# Design review: an antibody Fv against a Hippea FeoA family protein

The target is a FeoA family protein from Hippea, or possibly one domain of it. The site consists of strands and adjoining loops, including the C-terminal end of the sequence shown.

Target sequence: MKLTNGEVGKSYIVASIDGGCIAKDRILKLGIIPGSTITIKRKAPLRGPFMVEVNGSDVVLGRGIASKIAIVEIK

Starting Fv: VH: QVQLVQSGSEVKKPGASVKVSCKASGYTFTSHALSWVRQAPGQGLEWMGWIIPEYGVTKYGNNLQGRVTVTTDTSTATAYMEVRSLTSDDTAVYYCARLRTYDSDDYSAVWGQGTLVTVSS VL: DVVMTQSPLSLPVTLGQPASISCRSSQSLLDSDGNSYLNWFQQRPGQSPRRLIYKASNRDSGVPDRFSGSGSGTTFTLKISRVEAEDVGIYYCMQTLSTRDTFGQGTKVEIK

Modelled complex:
């Protein structure tokens, strides 16, 4: 499941980061790594950006970057 | 039937490390998280961490950071938990348990038999 | 971390009488799917814990129907309708909504 398919208000575990070295480097610089807890706070409509919380900070992600973040939900 | 079978009891000196194994059977090992929980004598349950074997992703309890490592060997369906720099406060029964699932209707909570680790000088 | 608080911590009971254990969480355990991710475990003397209840109110397989769970959000209750001798032990609530599991302190159930 990709971050783009996640629900607003839910927390997930980052399972893996797909894509090339540039995309991975950008995602790592936002503090998002495998094992991070990521919470979807807002999805802008019409293919707009995502607001997520990671490491206690709000981060805005474009859909392209968000689509490279695999998430799992285990409860 | 789902089973978690742990390695035998251990006696360690302060400063040593201990590694407890947990052999899983009766399910696809990579399909569930596996948790580690300990219980000091006369005390409650303390969550140590979990691992998602499919991705090798871990989370640990805040009181244990830096000393605990959880790993898996998917070829043998075995999880391992290591505690380094042991003190007498680490004397406890250590459990592996399957406590989380992807499927909300899953009746998958299974505990190992526990492994007593005694730390004494 | 989500703090789980049980009461009472010690519960002397009379055989055949009802018993009730409370658990409160410092944060809501209610997910957007409508479930509260609160579990109840029983640990008999000298044994591994056993799950009794998942998602606040669902009885696990093989658990006698004298055990029931209720509650949502931040407040939860485990009830035993008629206590039997085999129910002696320590009962724990545990939340799995957060990615870091937390247990309550435990409630020791003893026969008077």
């Amino acid at each position: 499941m990709k971050l783009t398919n996640g629900e607003v208000g839910k927390s997930y575990i980052v399972a893996s980061i797909d894509g090339g070295c540039i995309a991975k480097d950008r995602i790592l610089k936002l503090g998002i790594i495998p094992g991070s807890t990521i919470t979807i706070k807002r999805k802008a409509p019409l293919r707009g950006p995502f607001m997520v919380e990671v490491n206690g900070s709000d981060v805005v992600l474009g859909r392209g970057i968000a689509s490279k973040i695999a998430i799992v939900e285990i409860k | 039937q789902v089973q978690l079978v742990q390695s035998g009891s251990e006696v360690k000196k302060p400063g040593a490390s201990v590694k407890v194994s947990c052999k899983a059977s009766g399910y696809t090992f990579t399909s569930h998280a596996l948790s580690w929980v300990r219980q000091a004598p006369g005390q409650g349950l303390e969550w140590m961490g979990w691992i998602i074997p499919e991705y090798g992703v871990t989370k640990y309890g805040n009181n244990l950071q830096g000393r605990v490592t959880v790993t898996t060997d998917t070829s043998t369906a075995t999880a391992y938990m290591e505690v380094r720099s042991l003190t007498s406060d680490d004397t406890a029964v250590y459990y592996c348990a399957r406590l989380r699932t992807y499927d909300s209707d899953d009746y998958s909570a299974v505990w190992g038999q526990g492994t007593l680790v005694t730390v004494s000088s | 971390d989500v703090v789980m608080t049980q009461s009472p911590l010690s519960l002397p009971v009379t055989l055949g009488q009802p018993a009730s254990i409370s658990c409160r969480s410092s944060q809501s355990l209610l997910d957007s799917d409508g479930n509260s991710y609160l579990n109840w475990f029983q640990q008999r003397p000298g044994q591994s814990p056993r799950r009794l209840i998942y998602k606040a109110s669902n009885r696990d397989s093989g658990v006698p129907d004298r055990f029931s769970g209720s509650g949502s959000g931040t407040t939860f209750t485990l009830k035993i309708s008629r206590v039997e001798a085999e129910d002696v032990g320590i009962y724990y609530c545990m939340q799995t909504l957060s990615t870091r599991d937390t247990f309550g302190q435990g409630t020791k159930v003893e026969i008077k």

All structures here are computed, and every effect on binding is judged from a modelled interface rather than measured. Binder residues carry the prefix H: (heavy) or L: (light), and unprefixed residues belong to the target. Numbering is sequential along each chain.

The site offers a nonpolar patch of Ile13, Ala15, Pro34, Val72 and Ile74, with polar groups at Lys10, Thr37, Glu73 and Lys75. In the starting model, CDR-H2 covers much of the patch, CDR-H3 runs along the target's C-terminal residues, and the light chain reaches Lys10, Thr37 and Lys75. Each design is built on and compared with the baseline, the best design so far.

## 1. H:Ala33 to Phe

Mutating H:Ala33 to Phe in CDR-H1 is predicted to destabilize the complex severely. The alanine methyl rests against Ile74, whereas the variant cannot be placed reliably on the target. An aromatic ring may be too bulky here, although there are no dependable new contacts to confirm this. The starting Fv remains the baseline.

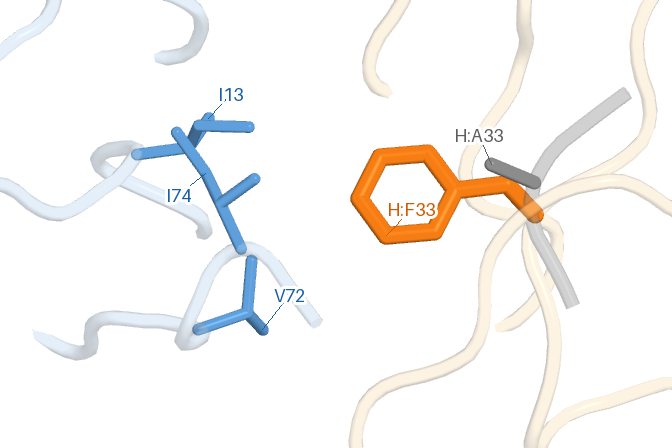
H:Ala33 to Phe beside target Ile13, Val72 and Ile74, with the old side chain gray, the new one orange and target residues blue. Only one of the repeated predictions is pictured each time, with dashes for its possible hydrogen bonds; some don't hold up in repeat predictions, and the text doesn't count them.

## 2. L:Ser32 to Thr and L:Tyr37 to Leu

Together, L:Ser32 to Thr and L:Tyr37 to Leu in CDR-L1 are expected to enhance affinity. L:Thr32 sits against Gly9 in place of the serine's hydrogen bond to Glu7, and L:Leu37 gives up the tyrosine's contact with Lys75. Nearby, L:Asp31 loses its salt bridge with Lys10 but also escapes the like charge of Glu73. Reduced repulsion may contribute, though neither mutation can be credited alone. Both are carried forward.

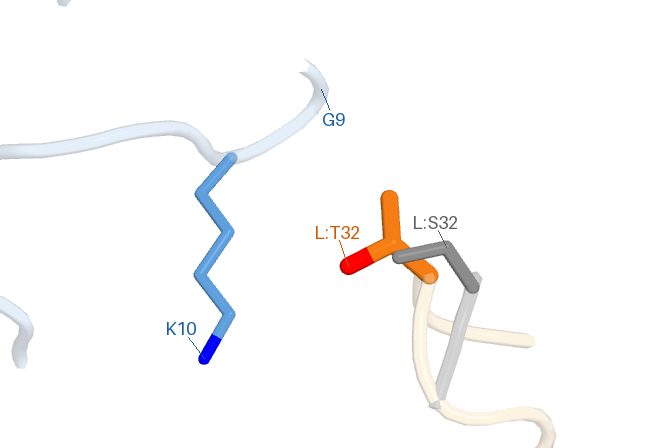
L:Ser32 to Thr near target Gly9 and Lys10, with the old binder superimposed on the new pose.

## 3. H:Tyr102 to Trp

H:Tyr102 to Trp in CDR-H3 is expected to reduce affinity sharply. The tyrosine lies against Val72, while the tryptophan variant has no trustworthy binding arrangement. The larger, fused ring may fit poorly beside the target's C-terminal segment. The mutation is dropped.

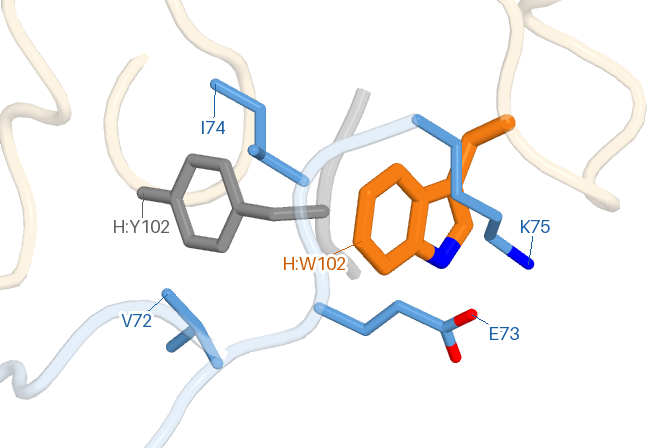
H:Tyr102 to Trp, overlaid on the earlier pose, with target Val72, Glu73, Ile74 and Lys75.

## 4. H:Ala33 to Leu

Changing H:Ala33 to Leu is predicted to destabilize the complex greatly. Leucine could in principle extend alanine's nonpolar contact with Ile74, but no reliable pose emerges. This baseline may have trouble accommodating the extra volume, and alanine stays.

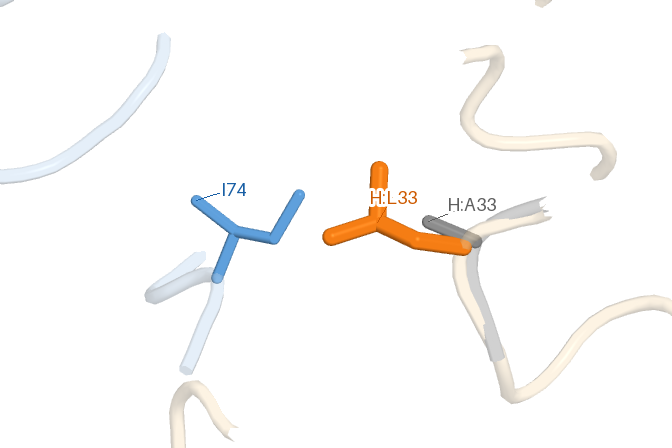
H:Ala33 to Leu beside target Ile74, with the variant placed on the earlier pose.

## 5. H:Thr101 to Gly

With H:Thr101 to Gly in CDR-H3, a large reduction in affinity is expected. The threonine forms a main-chain hydrogen bond with the backbone of Lys75, and the variant's placement is uncertain. Glycine can make the same bond, so the cost may come from a more flexible loop that holds its backbone less well. Threonine is retained.

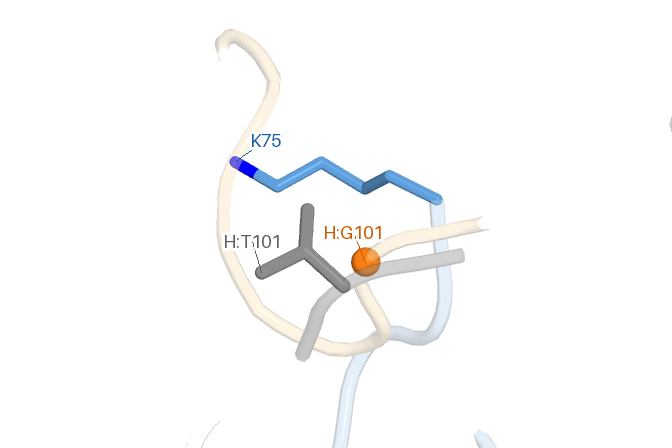
H:Thr101 to Gly near target Lys75, overlaid on the earlier pose.

## 6. H:Asp103 to Lys

The CDR-H3 charge reversal H:Asp103 to Lys is predicted to stabilize the complex. Neither residue touches the target consistently, although L:Thr32 gains a contact with Lys10. The local contacts do not explain the result, which could reflect loop shape or longer-range electrostatics. This design becomes the baseline.

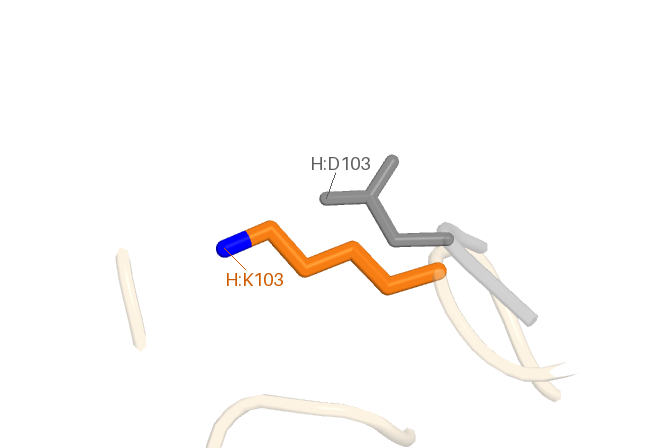
H:Asp103 to Lys, with no target residue near enough to be drawn.

## 7. H:Ala33 to Leu

On the baseline carrying H:Lys103, H:Ala33 to Leu is expected to leave affinity about the same. Leucine keeps alanine's contact with Ile74, which H:Tyr102 and L:Thr99 now also reach. In exchange, H:Ile52 leaves Ile74, H:Arg100 no longer lies against Lys75, and L:Asp33 loses a salt bridge with Lys10.

These shifts appear to cancel out. The contrast with design 4 suggests that tolerance for bulk here depends on the rest of the binder. The baseline keeps alanine.

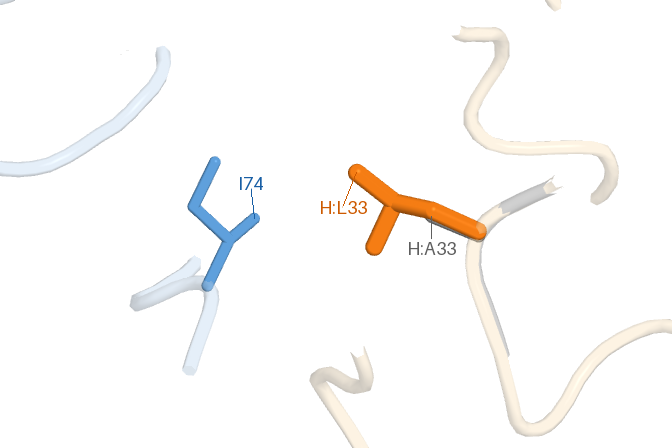
H:Ala33 to Leu next to target Ile74.

## 8. L:Leu97 to Gln

L:Leu97 to Gln in CDR-L3 is predicted to make little difference to the stability of the complex. The leucine touches Lys75 in the starting model but has no persistent partner in this baseline, and glutamine finds none either. That probably explains why a polar side chain is tolerated. The mutation is not adopted.

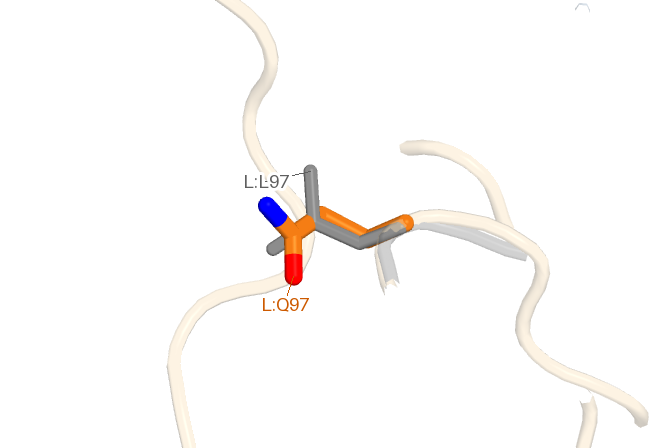
L:Leu97 to Gln, with no target residue within drawing range.

## 9. H:Thr101 to Asn

Mutating H:Thr101 to Asn is expected to reduce affinity. The backbone hydrogen bond with Lys75 survives, so the contacts alone do not account for the loss. Taken with the glycine result, this suggests that threonine's β-branched side chain helps shape the loop. The baseline is unchanged.

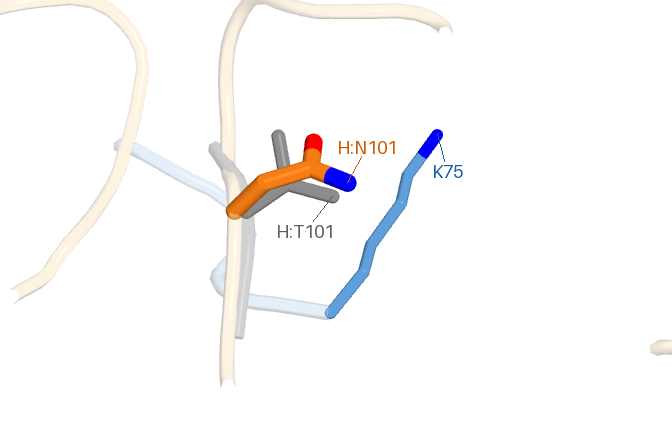
H:Thr101 to Asn alongside target Lys75.

## 10. H:Ile52 to Pro

In CDR-H2, H:Ile52 to Pro is predicted to destabilize the complex strongly. Isoleucine meets Ile74, whereas proline meets Ile13. H:Tyr102 picks up Ile74, and L:Thr32 loses Lys10. Proline's short ring and constrained backbone may shift how the Fv sits on the patch. Isoleucine stays.

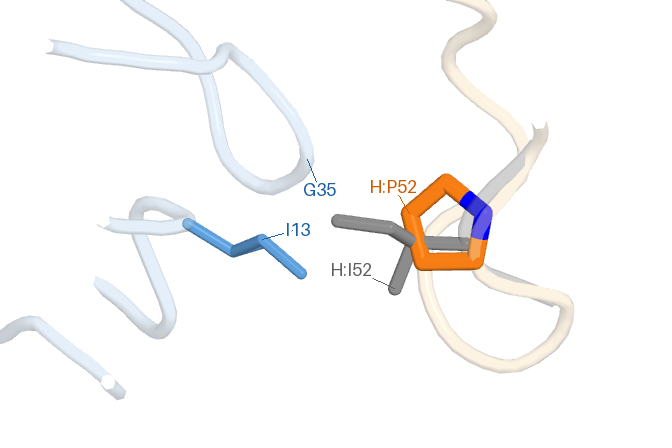
H:Ile52 to Pro with target Ile13 and Gly35, the old binder superimposed on the new pose.

## 11. H:Val57 to Glu

H:Val57 to Glu, also in CDR-H2, is expected to reduce affinity greatly. Valine nestles against Ala15, Pro34 and Gly35, and glutamate loses Ala15. The hydrogen bond from H:Lys59 to the Gly35 backbone disappears, as do L:Thr99's contact with Ile13 and its hydrogen bond to Thr37. L:Asp33 also approaches the like charge of Glu7. A carboxylate probably suits this nonpolar spot poorly and unsettles the wider interface. Valine is kept.

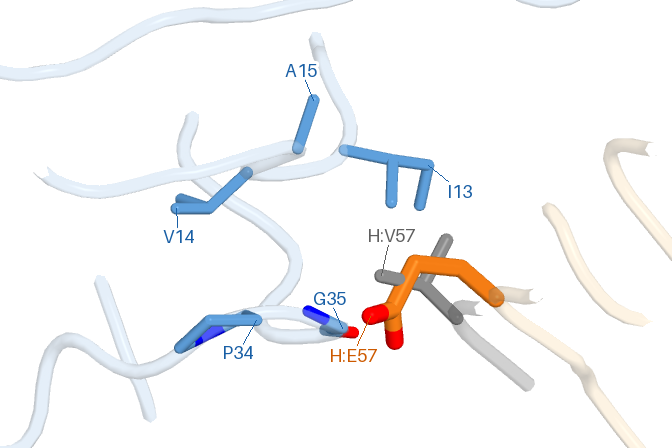
H:Val57 to Glu among target Ile13, Val14, Ala15, Pro34 and Gly35.

## 12. H:Tyr102 to His

Changing H:Tyr102 to His is expected to enhance affinity. Histidine rests on Val72 as tyrosine does, so no new contact explains the gain. Given the tryptophan result, a compact ring may simply fit this edge of the site better. Histidine joins the baseline.

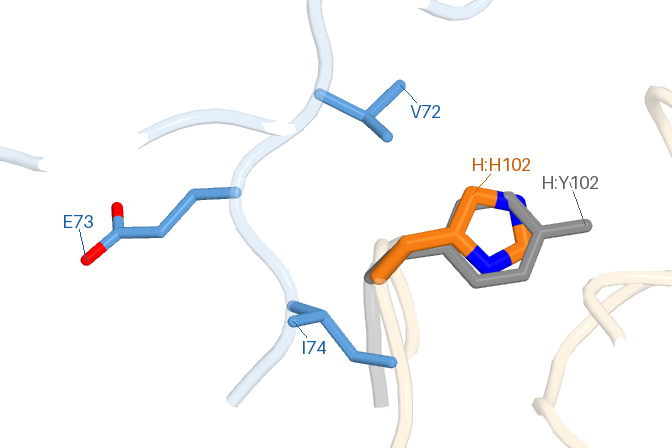
H:Tyr102 to His beside target Val72, Glu73 and Ile74.

## 13. H:Arg100 to Trp and L:Thr99 to Asn

Combining H:Arg100 to Trp in CDR-H3 with L:Thr99 to Asn in CDR-L3 is predicted to destabilize the complex severely. Tryptophan touches Ile13 and Ile74 but lacks arginine's hydrogen bond to the Ile74 backbone and its contact with Lys75. L:Asn99 still meets Ile13 and hydrogen-bonds to Thr37, though it no longer packs against the latter.

H:Trp50 and H:Ile52 both lose Ile74, and H:Val57 loses Gly35. A new salt bridge from H:Asp105 to Lys75 and a hydrogen bond from L:Thr32 to the Gly9 backbone apparently do not compensate. This design cannot separate the two mutations, and neither is kept.

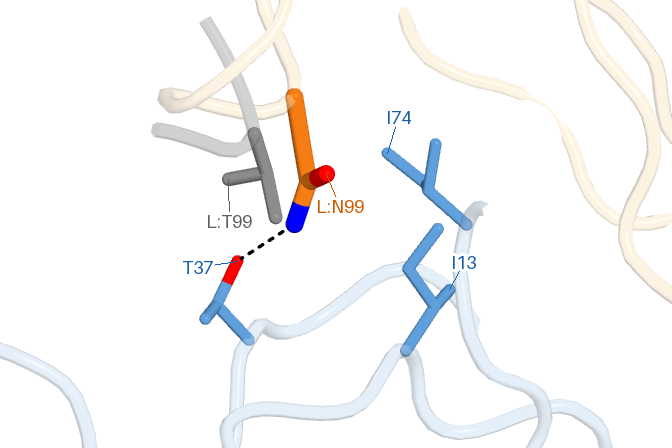
L:Thr99 to Asn with target Ile13, Thr37 and Ile74.

## 14. H:Ala33 to Gly and H:Tyr55 to Asp

For H:Ala33 to Gly paired with H:Tyr55 to Asp, a steep reduction in affinity is expected. In the baseline, the alanine only grazes Ile74, while the CDR-H2 tyrosine covers Ala15 and Val72. The variant yields no dependable complex. Trading that aromatic cover for a charge is a plausible cause, but glycine's flexibility could also matter. Both mutations are discarded.

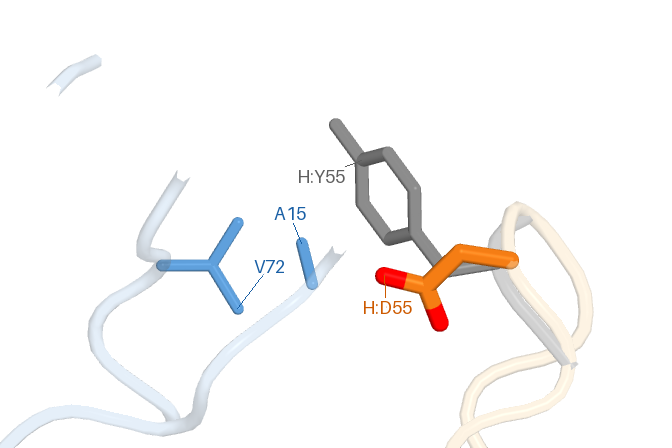
H:Tyr55 to Asp near target Ala15 and Val72, overlaid on the earlier pose.

## 15. H:Ile52 to Val

Shortening H:Ile52 to Val is predicted to destabilize the complex. Valine remains nonpolar and β-branched but only brushes Ile74, against which isoleucine sits closely. As with proline, insufficient reach toward Ile74 may be the problem. The baseline stands.

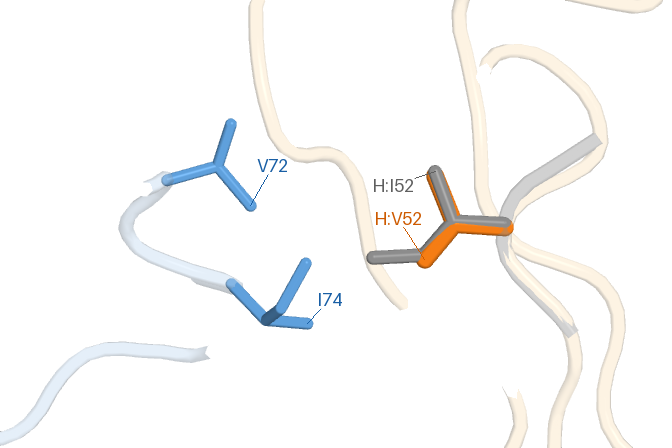
H:Ile52 to Val next to target Val72 and Ile74.

## 16. H:Arg100 to Phe

H:Arg100 to Phe is expected to reduce affinity sharply. The ring still touches Ile74 but cannot hydrogen-bond to its backbone, and the Lys75 contact is gone. L:Thr99 also loses its hydrogen bond to Thr37, and L:Asp33 nears the like-charged Glu7. Consistent with design 13, arginine's combination of reach and hydrogen bonding seems hard to replace with an aromatic ring. Arginine is retained.

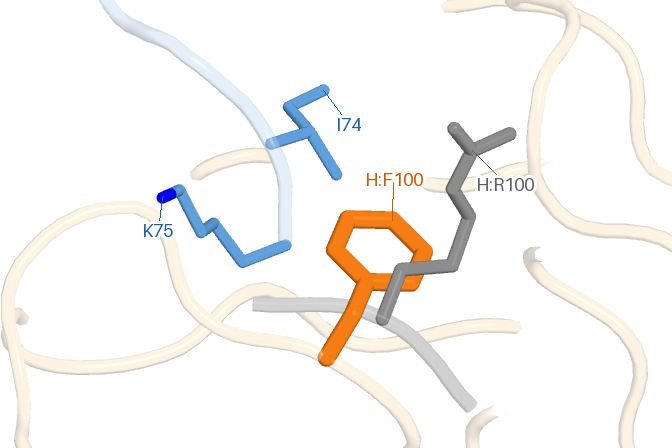
H:Arg100 to Phe beside target Ile74 and Lys75.

## The resulting Fv

Design 12 is the best overall and is predicted to form a far more stable complex than the starting Fv, with a confidently modelled interface. It carries L:Ser32 to Thr, L:Tyr37 to Leu, H:Asp103 to Lys and H:Tyr102 to His.

Final Fv: VH: QVQLVQSGSEVKKPGASVKVSCKASGYTFTSHALSWVRQAPGQGLEWMGWIIPEYGVTKYGNNLQGRVTVTTDTSTATAYMEVRSLTSDDTAVYYCARLRTHKSDDYSAVWGQGTLVTVSS VL: DVVMTQSPLSLPVTLGQPASISCRSSQSLLDTDGNSLLNWFQQRPGQSPRRLIYKASNRDSGVPDRFSGSGSGTTFTLKISRVEAEDVGIYYCMQTLSTRDTFGQGTKVEIK

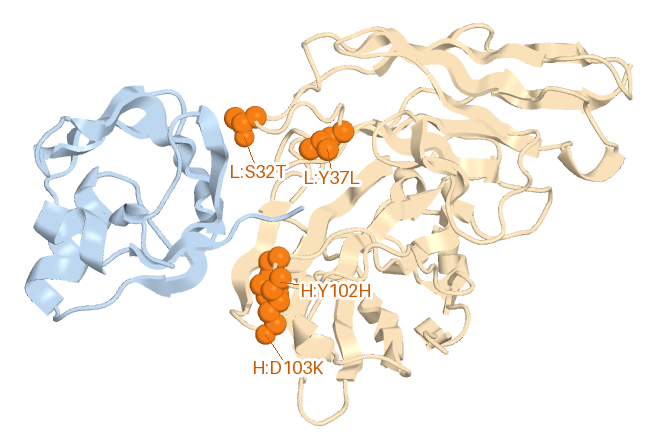
The whole final complex, with the target pale blue, the binder pale orange and side chains that differ from the start as orange spheres.

## What this target wants

The predictions favor nonpolar cover from CDR-H2: H:Trp50 over Ile13 and Ile74, H:Ile52 reaching Ile74, H:Tyr55 over Ala15 and Val72, and H:Val57 against Ala15, Pro34 and Gly35. Hydrogen bonds border this patch, from H:Arg100 and H:Thr101 to the backbone of Ile74 and Lys75, from H:Lys59 to Gly35 and Thr37, and from L:Thr99 to Thr37. H:Tyr107 lies against Lys75, and L:Asp33 pairs with Lys10.

They also favor a compact ring at H:102, lysine over aspartate at H:103, and L:Thr32 with L:Leu37 as a pair. Alanine is the safest choice at H:33, where leucine is at best neutral. The changes they argue against are aromatics at H:100, glycine or asparagine at H:101, tryptophan at H:102, shorter side chains at H:52, and acidic residues facing the nonpolar patch.